Researcher: The target is a DUF4143 domain-containing protein from Corynebacterium: MLGANNQKLKEDLLTTGFLFESAVVHDLRIMVEALGGKIYHYRDSNGHEIDAVLTFPDGRWAAVEIKLGAKAALNAQDSLKKAVAQIKAAQPPAFLAIISGNGPTLTLGENTITFPLSSLGWHGK

The starting nanobody, numbered sequentially along its chain, is: QVQLVESGGGSVQPGESLRLSCQASGRNSDLYSMAWYRQAPGKQRELVARINKNGGELYGDSAWGRFTISRDNTRNTVYLQMTSLNVEDTAVYYCNGNNGSGVFVPPGDEYWGRGTQVTVSS

Modelled complex:
Amino acid sequence: MLGANNQKLKEDLLTTGFLFESAVVHDLRIMVEALGGKIYHYRDSNGHEIDAVLTFPDGRWAAVEIKLGAKAALNAQDSLKKAVAQIKAAQPPAFLAIISGNGPTLTLGENTITFPLSSLGWHGK
Amino acid sequence: QVQLVESGGGSVQPGESLRLSCQASGRNSDLYSMAWYRQAPGKQRELVARINKNGGELYGDSAWGRFTISRDNTRNTVYLQMTSLNVEDTAVYYCNGNNGSGVFVPPGDEYWGRGTQVTVSS
């Protein structure tokens, strides 16, 4: 029964990941625009992507990766750092963040934090 | 000086595609960064997409997943492939170029085209 639906399950999991990313980007956009900033998506010719690049009026910027699964979020620091290294900007990013569905809140080294979407502050509206 | 000339605009129905082109010409027209901006009536001009010479691409939220920026460095031309167009994409689309380096618009000389109209209506 479940074996016959393996392709359907994979497609459903991919769709859920895209919906989660869309929800996180929507929340980020509201918060960033309230601070006078802008949100963008990044891709390079080497296949690196950054789900969200945040820019602010004072010239500071940040890079955000979005991973629905807690394990994926904990393991995303290296790939995020590699993608960020491709960006030539006037200053290094102010912070890096990895937002998860339900992962822990942790510092993953200097200037990098992971936290669940619930920590993004819909309680702090 | 650098001149940017857009082409490919026009009227299409929702769900259709268009490809915009912008060719840079003139002295020092080998621009590091090229971009598409758009402005709908009554709205602020917004970044649609930006591409640098080394292939870094930056997309506005409304373009991500539907539009693709690309460039031909040998022809000093940037393209915007727009798919799944909807009425909210109706705007004047402007080519932008900058000779500063980086994915973000760094300090440097900035150039703008005259714009090309894109209209999406039933």
């Amino acid at each position: 029964m479940l074996g016959a639906n393996n392709q359907k399950l994979k497609e459903d999991l991919l769709t859920t990941g895209f919906l989660f990313e869309s929800a996180v980007v929507h929340d980020l956009r509201i918060m960033v625009e309230a601070l006078g900033g802008k949100i963008y998506h990044y891709r390079d010719s080497n296949g690196h992507e950054i789900d969200a690049v945040l820019t602010f009026p004072d010239g500071r910027w940040a890079a955000v990766e979005i991973k629905l699964g807690a394990k994926a979020a904990l393991n995303a620091q290296d790939s995020l750092k590699k993608a960020v290294a491709q960006i030539k900007a006037a200053q290094p990013p102010a912070f890096l963040a990895i937002i998860s569905g339900n992962g822990p809140t942790l510092t993953l080294g200097e200037n990098t934090i992971t936290f669940p979407l619930s920590s993004l502050g819909w309680h702090g509206k | 000086q650098v001149q940017l000339v857009e082409s490919g605009g026009g009227s299409v129905q929702p769900g259709e595609s268009l490809r915009l082109s912008c060719q840079a010409s003139g002295r020092n027209s080998d621009l590091y960064s090229m971009a598409w901006y758009r402005q709908a009536p009554g709205k602020q001009r917004e970044l649609v997409a930006r591409i640098n010479k080394n292939g870094g691409e930056l997309y506005g939220d409304s373009a991500w997943g539907r539009f693709t920026i690309s460039r031909d460095n040998t022809r000093n031309t940037v393209y915007l492939q727009m798919t799944s167009l909807n009425v909210e994409d109706t705007a004047v689309y402007y080519c932008n170029g900058n000779n500063g380096s980086g994915v973000f618009v760094p300090p440097g000389d900035e150039y703008w085209g005259r714009g090309t109209q894109v209209t999406v209506s039933s």

Modeller: All structures and effects on binding here come from computation rather than experiment.

Researcher: What does E57Q/F104W do to the nanobody in the first round?

Modeller: Predicted binding is essentially unchanged, so the starting design remains the incumbent. In CDR2, Q57 keeps the backbone hydrogen bond to target R43 but loses the salt bridge. In CDR3, W104 covers target V53, T55, W61 and I87 as phenylalanine does, though it misses A89.

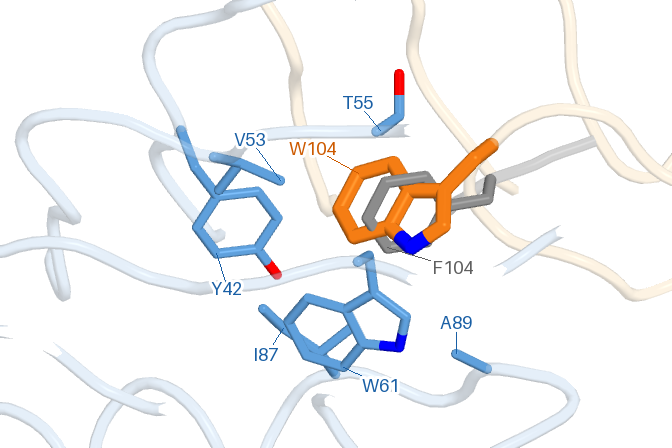
F104W beside target V53, T55, W61 and I87, with the old side chain gray, the new one orange and target residues blue. Dashes in these pictures mark polar contacts in a single prediction; the text follows the consensus of the predictions, so the two can differ.

Researcher: And G56W, in CDR2?

Modeller: The modelled interaction gets weaker. Glycine only grazes target Y42, R43 and D44, whereas tryptophan lies against Y42, I87, K88 and A89. Binder F104 loses target A89, so the bulky ring may be competing for surface that CDR3 already uses.

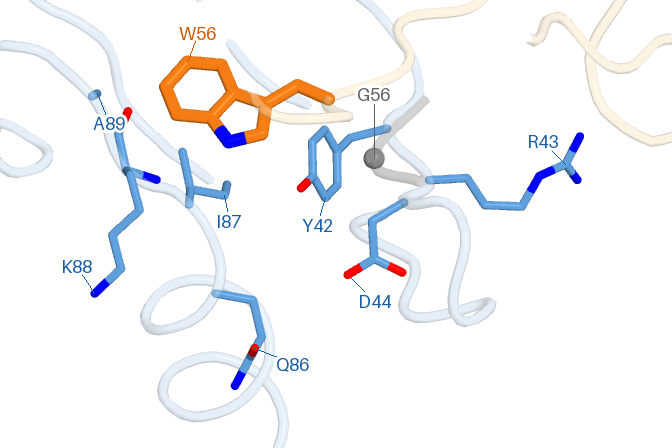
G56W among target Y42, I87, K88 and A89.

Researcher: How does N54D/L58G fare in the same loop?

Modeller: It is far less likely to bind, by the model. Binder N54 only brushes target S45 and Q86, while L58 rests on target Y40, Y42 and V53. The variant has no reliable placement. Losing that hydrophobic cover is a plausible cause, but the two substitutions are not separated.

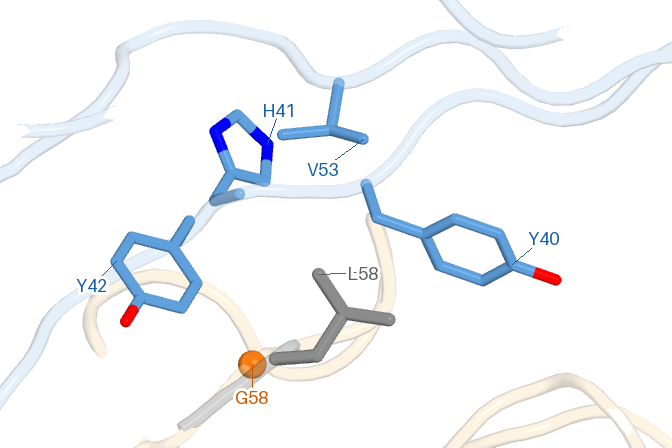
L58G, overlaid on the earlier design's pose, with target Y40, Y42 and V53.

Researcher: What about L58P alone?

Modeller: Predicted binding is greatly reduced, again without a dependable pose. Proline lacks leucine's reach toward the target's tyrosines. It may also distort the backbone between binder E57 and Y59, which form main-chain hydrogen bonds with target R43 and H41.

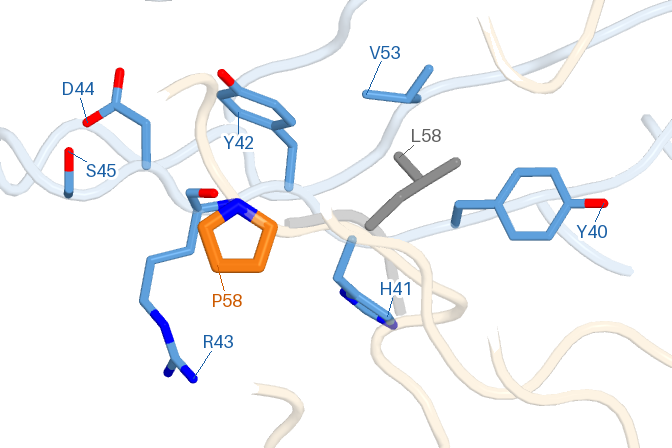
L58P, superimposed on the earlier design's pose, near target Y40, H41, Y42 and R43.

Researcher: What happens with E57Y/Y59H, on either side of that leucine?

Modeller: That pair is far inferior by the score. It removes both the E57 carboxylate that pairs with target R43 and the Y59 side chain that hydrogen-bonds to and leans on the same arginine. No trustworthy pose emerges, and neither substitution can be blamed alone.

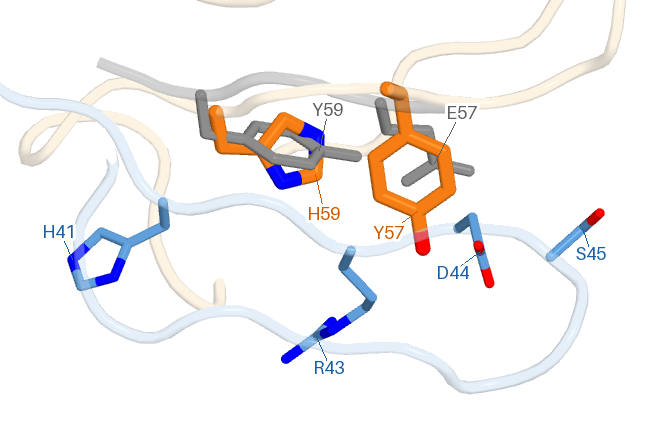
E57Y/Y59H with target H41, R43, D44 and S45.

Researcher: And L58F/F104L, exchanging residue types between CDR2 and CDR3?

Modeller: Predicted binding is improved, and this becomes the incumbent. F58 keeps target Y40 and Y42 but loses V53. L104 gives up target T55, retains V53, W61, I87 and A89, and adds a backbone hydrogen bond to A90. Binder V103 now reaches target Y40, and binder V105 meets target K88 and A89. CDR3 may settle better around a smaller side chain, though the credit belongs to the pair.

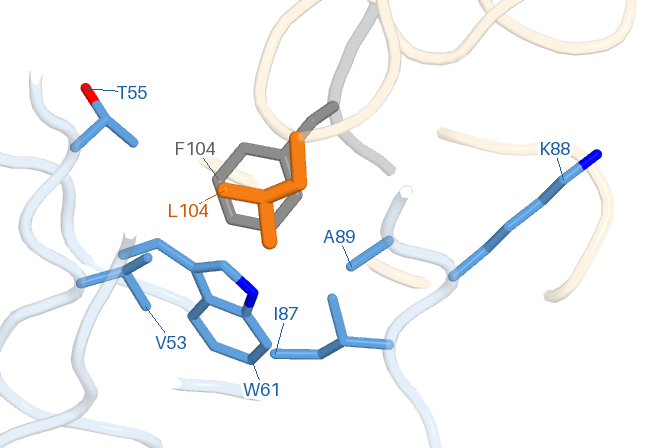
F104L against target V53, W61, I87 and A89.

Researcher: On that new incumbent, what does Y59D do?

Modeller: The modelled interaction gets much weaker. Aspartate keeps the backbone bond to target H41 but loses tyrosine's hydrogen bond to R43, and forms no salt bridge, perhaps being too short. Binder W64, in the framework, also loses target E49, and binder L104 loses target V53.

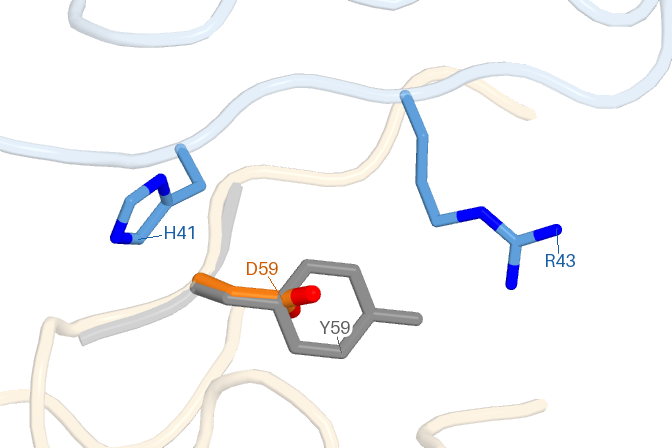
Y59D beside target H41 and R43.

Researcher: How about G56A/Y59I?

Modeller: By the score, it is far inferior. A56 gains contact with target Y42. I59 holds the backbone bond to target H41 and touches R43, but its side chain cannot hydrogen-bond. Its branched shape may replace a flat ring poorly, although the alanine could also contribute.

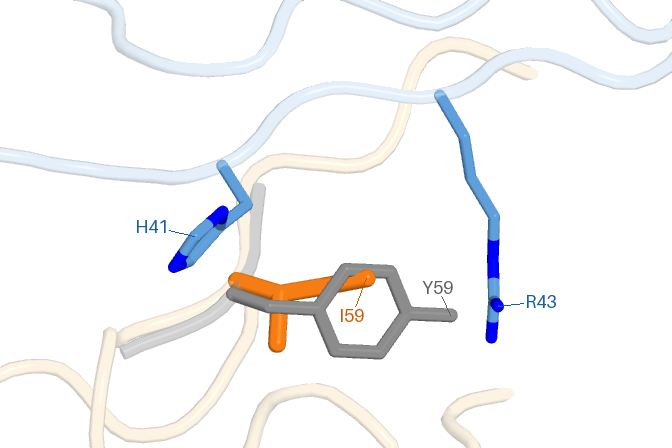
Y59I next to target H41 and R43.

Researcher: And a positive charge there, Y59R?

Modeller: Predicted binding is sharply reduced. The backbone bond to target H41 survives, but the hydrogen bond to target R43 gives way to two positive charges close together, which probably repel. Binder W64 again loses target E49.

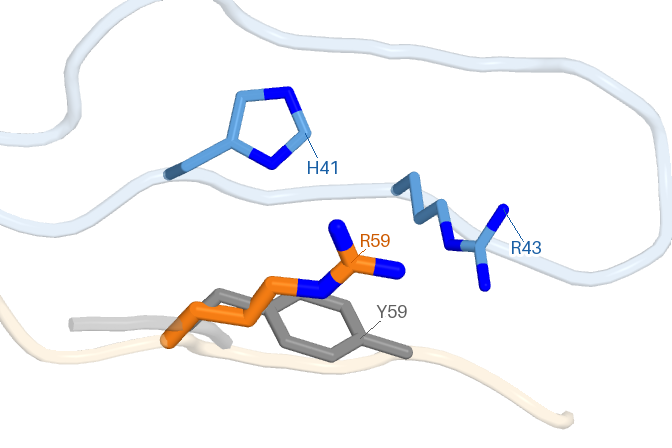
Y59R with target H41 and R43.

Researcher: Over in CDR1, what comes of Y32F?

Modeller: It is about level by the score and is not kept. Either ring rests against target K88, suggesting that the hydroxyl adds little.

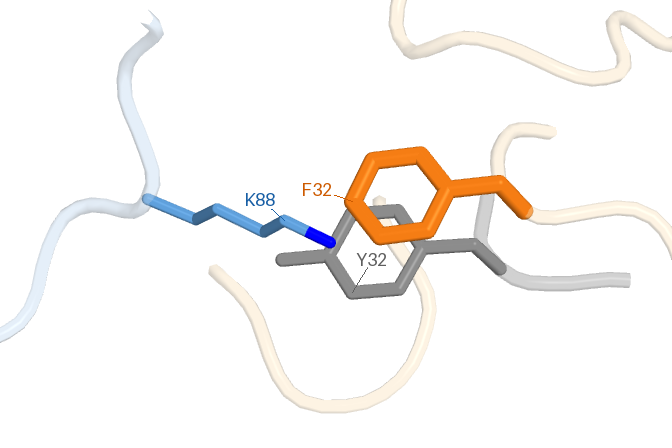
Y32F beside target K88.

Researcher: Back in CDR2, what about F58S?

Modeller: The model makes it much less likely to bind, and cannot place it with any certainty. Small, polar serine presumably cannot replace the ring's packing on target Y40 and Y42. That fits the glycine and proline rounds at this position.

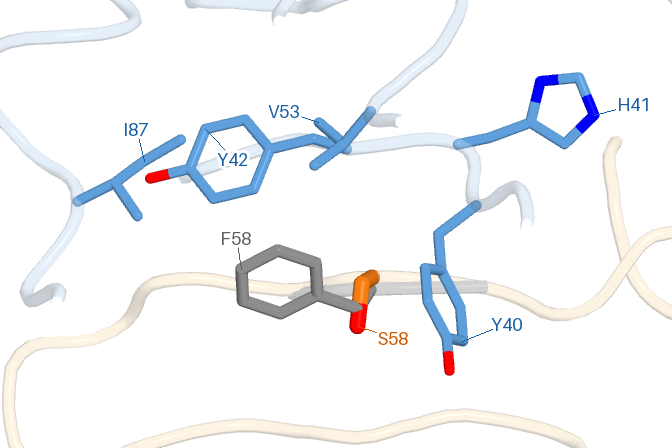
F58S, laid over the earlier design's pose, with target Y40, Y42 and V53.

Researcher: What does Y59E give?

Modeller: Predicted binding is reduced, though less severely than with aspartate. The longer glutamate forms a salt bridge with target R43 and keeps the backbone bond to H41, yet binder W64 still loses target E49. Complementary charge seems to compensate only partly for the missing ring.

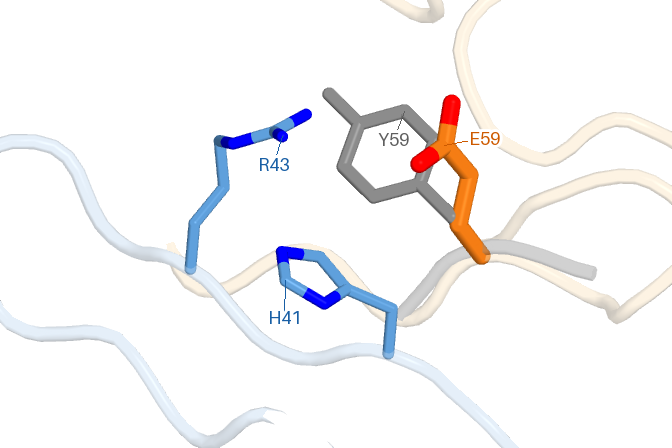
Y59E near target H41 and R43.

Researcher: How does G102D/V103L in CDR3 compare?

Modeller: The modelled interaction gets stronger, and both substitutions join the incumbent. Where G102 has no stable contact, D102 hydrogen-bonds to the backbone of target K88 through both main chain and side chain. V103 touches target Y40, but L103 occupies the largely hydrophobic patch of V53, T55, W61, I87 and A89. Binder L104 leaves part of that patch and picks up target T55 and G59. The loop appears to reseat, with neither substitution's share isolated.

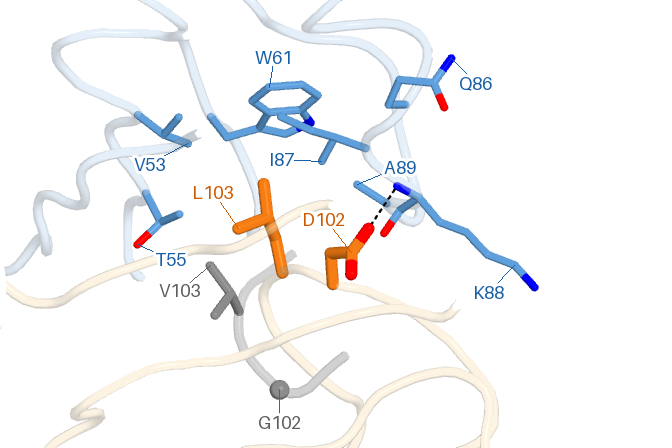
G102D/V103L among target V53, W61, I87, K88 and A89.

Researcher: From there, what about F58M/D102Y?

Modeller: It is inferior by the score. F58 now contacts target Y42 and I87, while M58 covers Y40, Y42 and V53. Y102 lies along target K88, A89 and A90 without aspartate's hydrogen bonds. Binder L103 gains a backbone bond to target K88 but loses V53 and T55. The CDR3 rearrangement may be costly, but methionine cannot be ruled out.

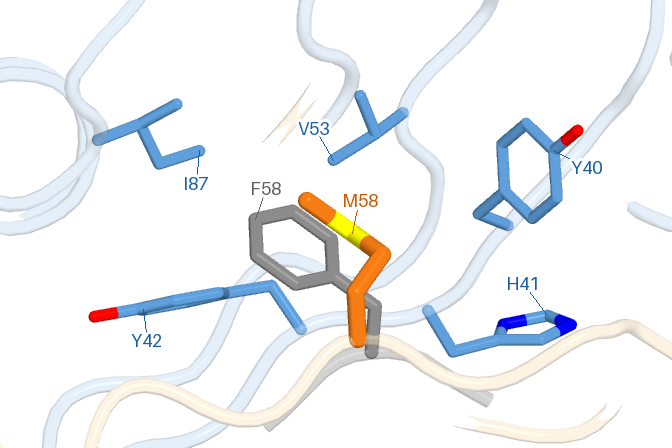
F58M with target Y40, Y42, V53 and I87.

Researcher: And Y32D/Y59F?

Modeller: Predicted binding is about the same, so the incumbent stays. D32 trades packing on target K88 for a salt bridge. F59 loses the hydrogen bond to target R43 but still lies against it and keeps the backbone bond to H41. The ring may therefore matter more than its hydroxyl, unless the new salt bridge masks a loss.

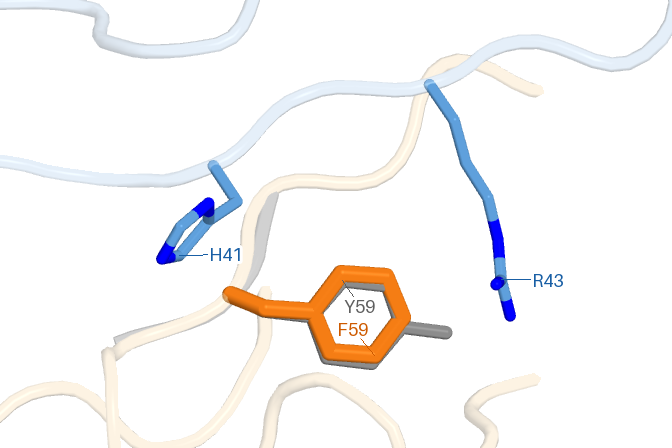
Y59F alongside target H41 and R43.

Researcher: What is the effect of G56Y/F58I?

Modeller: The modelled interaction holds roughly steady, and the pair is not carried forward. Y56 contacts target Y42, D44, S45 and Q86, hydrogen-bonding to Q86, and avoids the I87 to A89 stretch that tryptophan reaches. I58 keeps target Y42 and exchanges I87 for Y40. Binder E57 and Y59 both lose packing against target R43, so gains and losses may cancel.

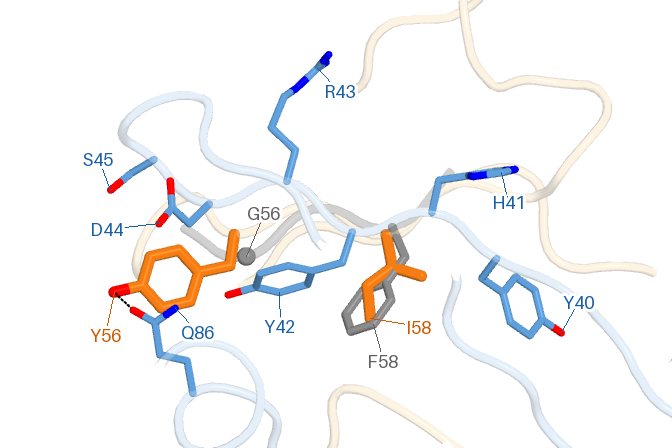
G56Y/F58I among target Y40, Y42, D44, S45 and Q86.

Researcher: How does Y32N do?

Modeller: By the model, it is about as likely to bind as the incumbent, which stays. Asparagine only skims target K88, and binder L103 loses target V53. Tyrosine's contact with that lysine appears dispensable.

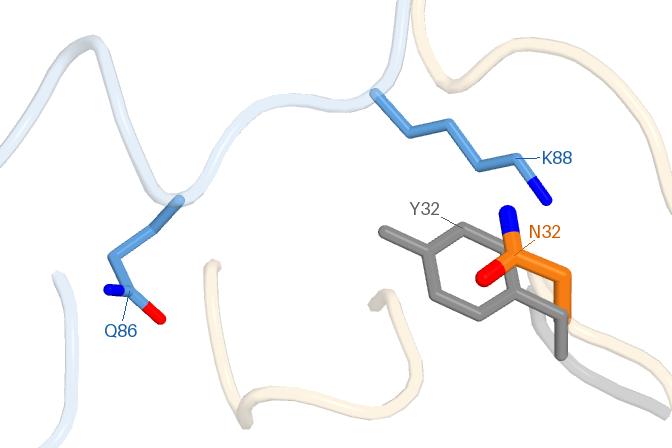
Y32N near target Q86 and K88.

Researcher: And F58L, restoring the original residue?

Modeller: It is superior by the score and becomes the incumbent. L58 rests on target Y40 instead of Y42 and I87. Binder G55 gains a backbone hydrogen bond with target S45. Binder D102 loses its main-chain bond to target K88, but touches A89 and hydrogen-bonds to the backbone of A90. Leucine's own contacts do not explain the gain; it may let the neighbouring residues settle more favorably.

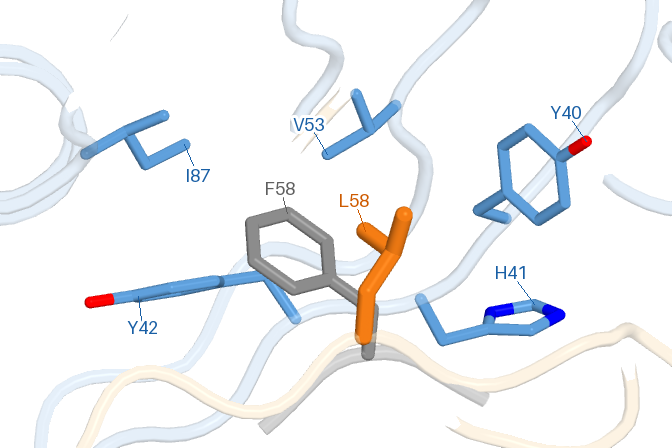
F58L beside target Y40, Y42 and I87.

Researcher: Which design comes out best overall?

Modeller: That incumbent, whose predicted binding is greatly improved over the start. With position 58 back to leucine, it differs only by G102D/V103L/F104L: QVQLVESGGGSVQPGESLRLSCQASGRNSDLYSMAWYRQAPGKQRELVARINKNGGELYGDSAWGRFTISRDNTRNTVYLQMTSLNVEDTAVYYCNGNNGSDLLVPPGDEYWGRGTQVTVSS

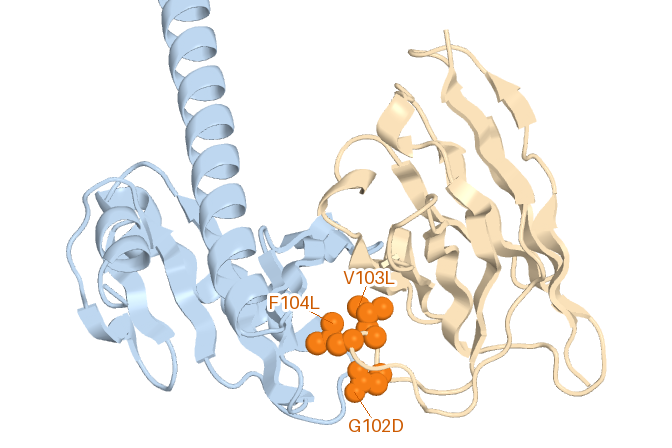
The whole final complex, with the target pale blue, the binder pale orange and the side chains of G102D/V103L/F104L as orange spheres.

Researcher: What does this target want from a binder?

Modeller: The predictions favor a CDR2 whose backbone, at G55, E57 and Y59, pairs with target S45, R43 and H41. Binder position 58 needs a substantial hydrophobic side chain, with leucine preferred to phenylalanine alongside the final CDR3. Position 59 suits a six-membered aromatic ring beside target R43. The E57 salt bridge is retained, though it may not be essential.

In CDR3, they favor aspartate at 102, bonding to the target's backbone, together with leucines at 103 and 104 covering target Y42, V53, W61 and I87. The binder's framework adds L47 on target Y40, D61 pairing with target R29, and W64 against target H41, R43 and E49, although no round varies these.

They argue against proline or small residues at binder position 58, charged residues at 59 and tryptophan at 56, while position 32 tolerates varied side chains. Extra contact at one position is no guarantee of better predicted binding, because contacts elsewhere can be lost in exchange.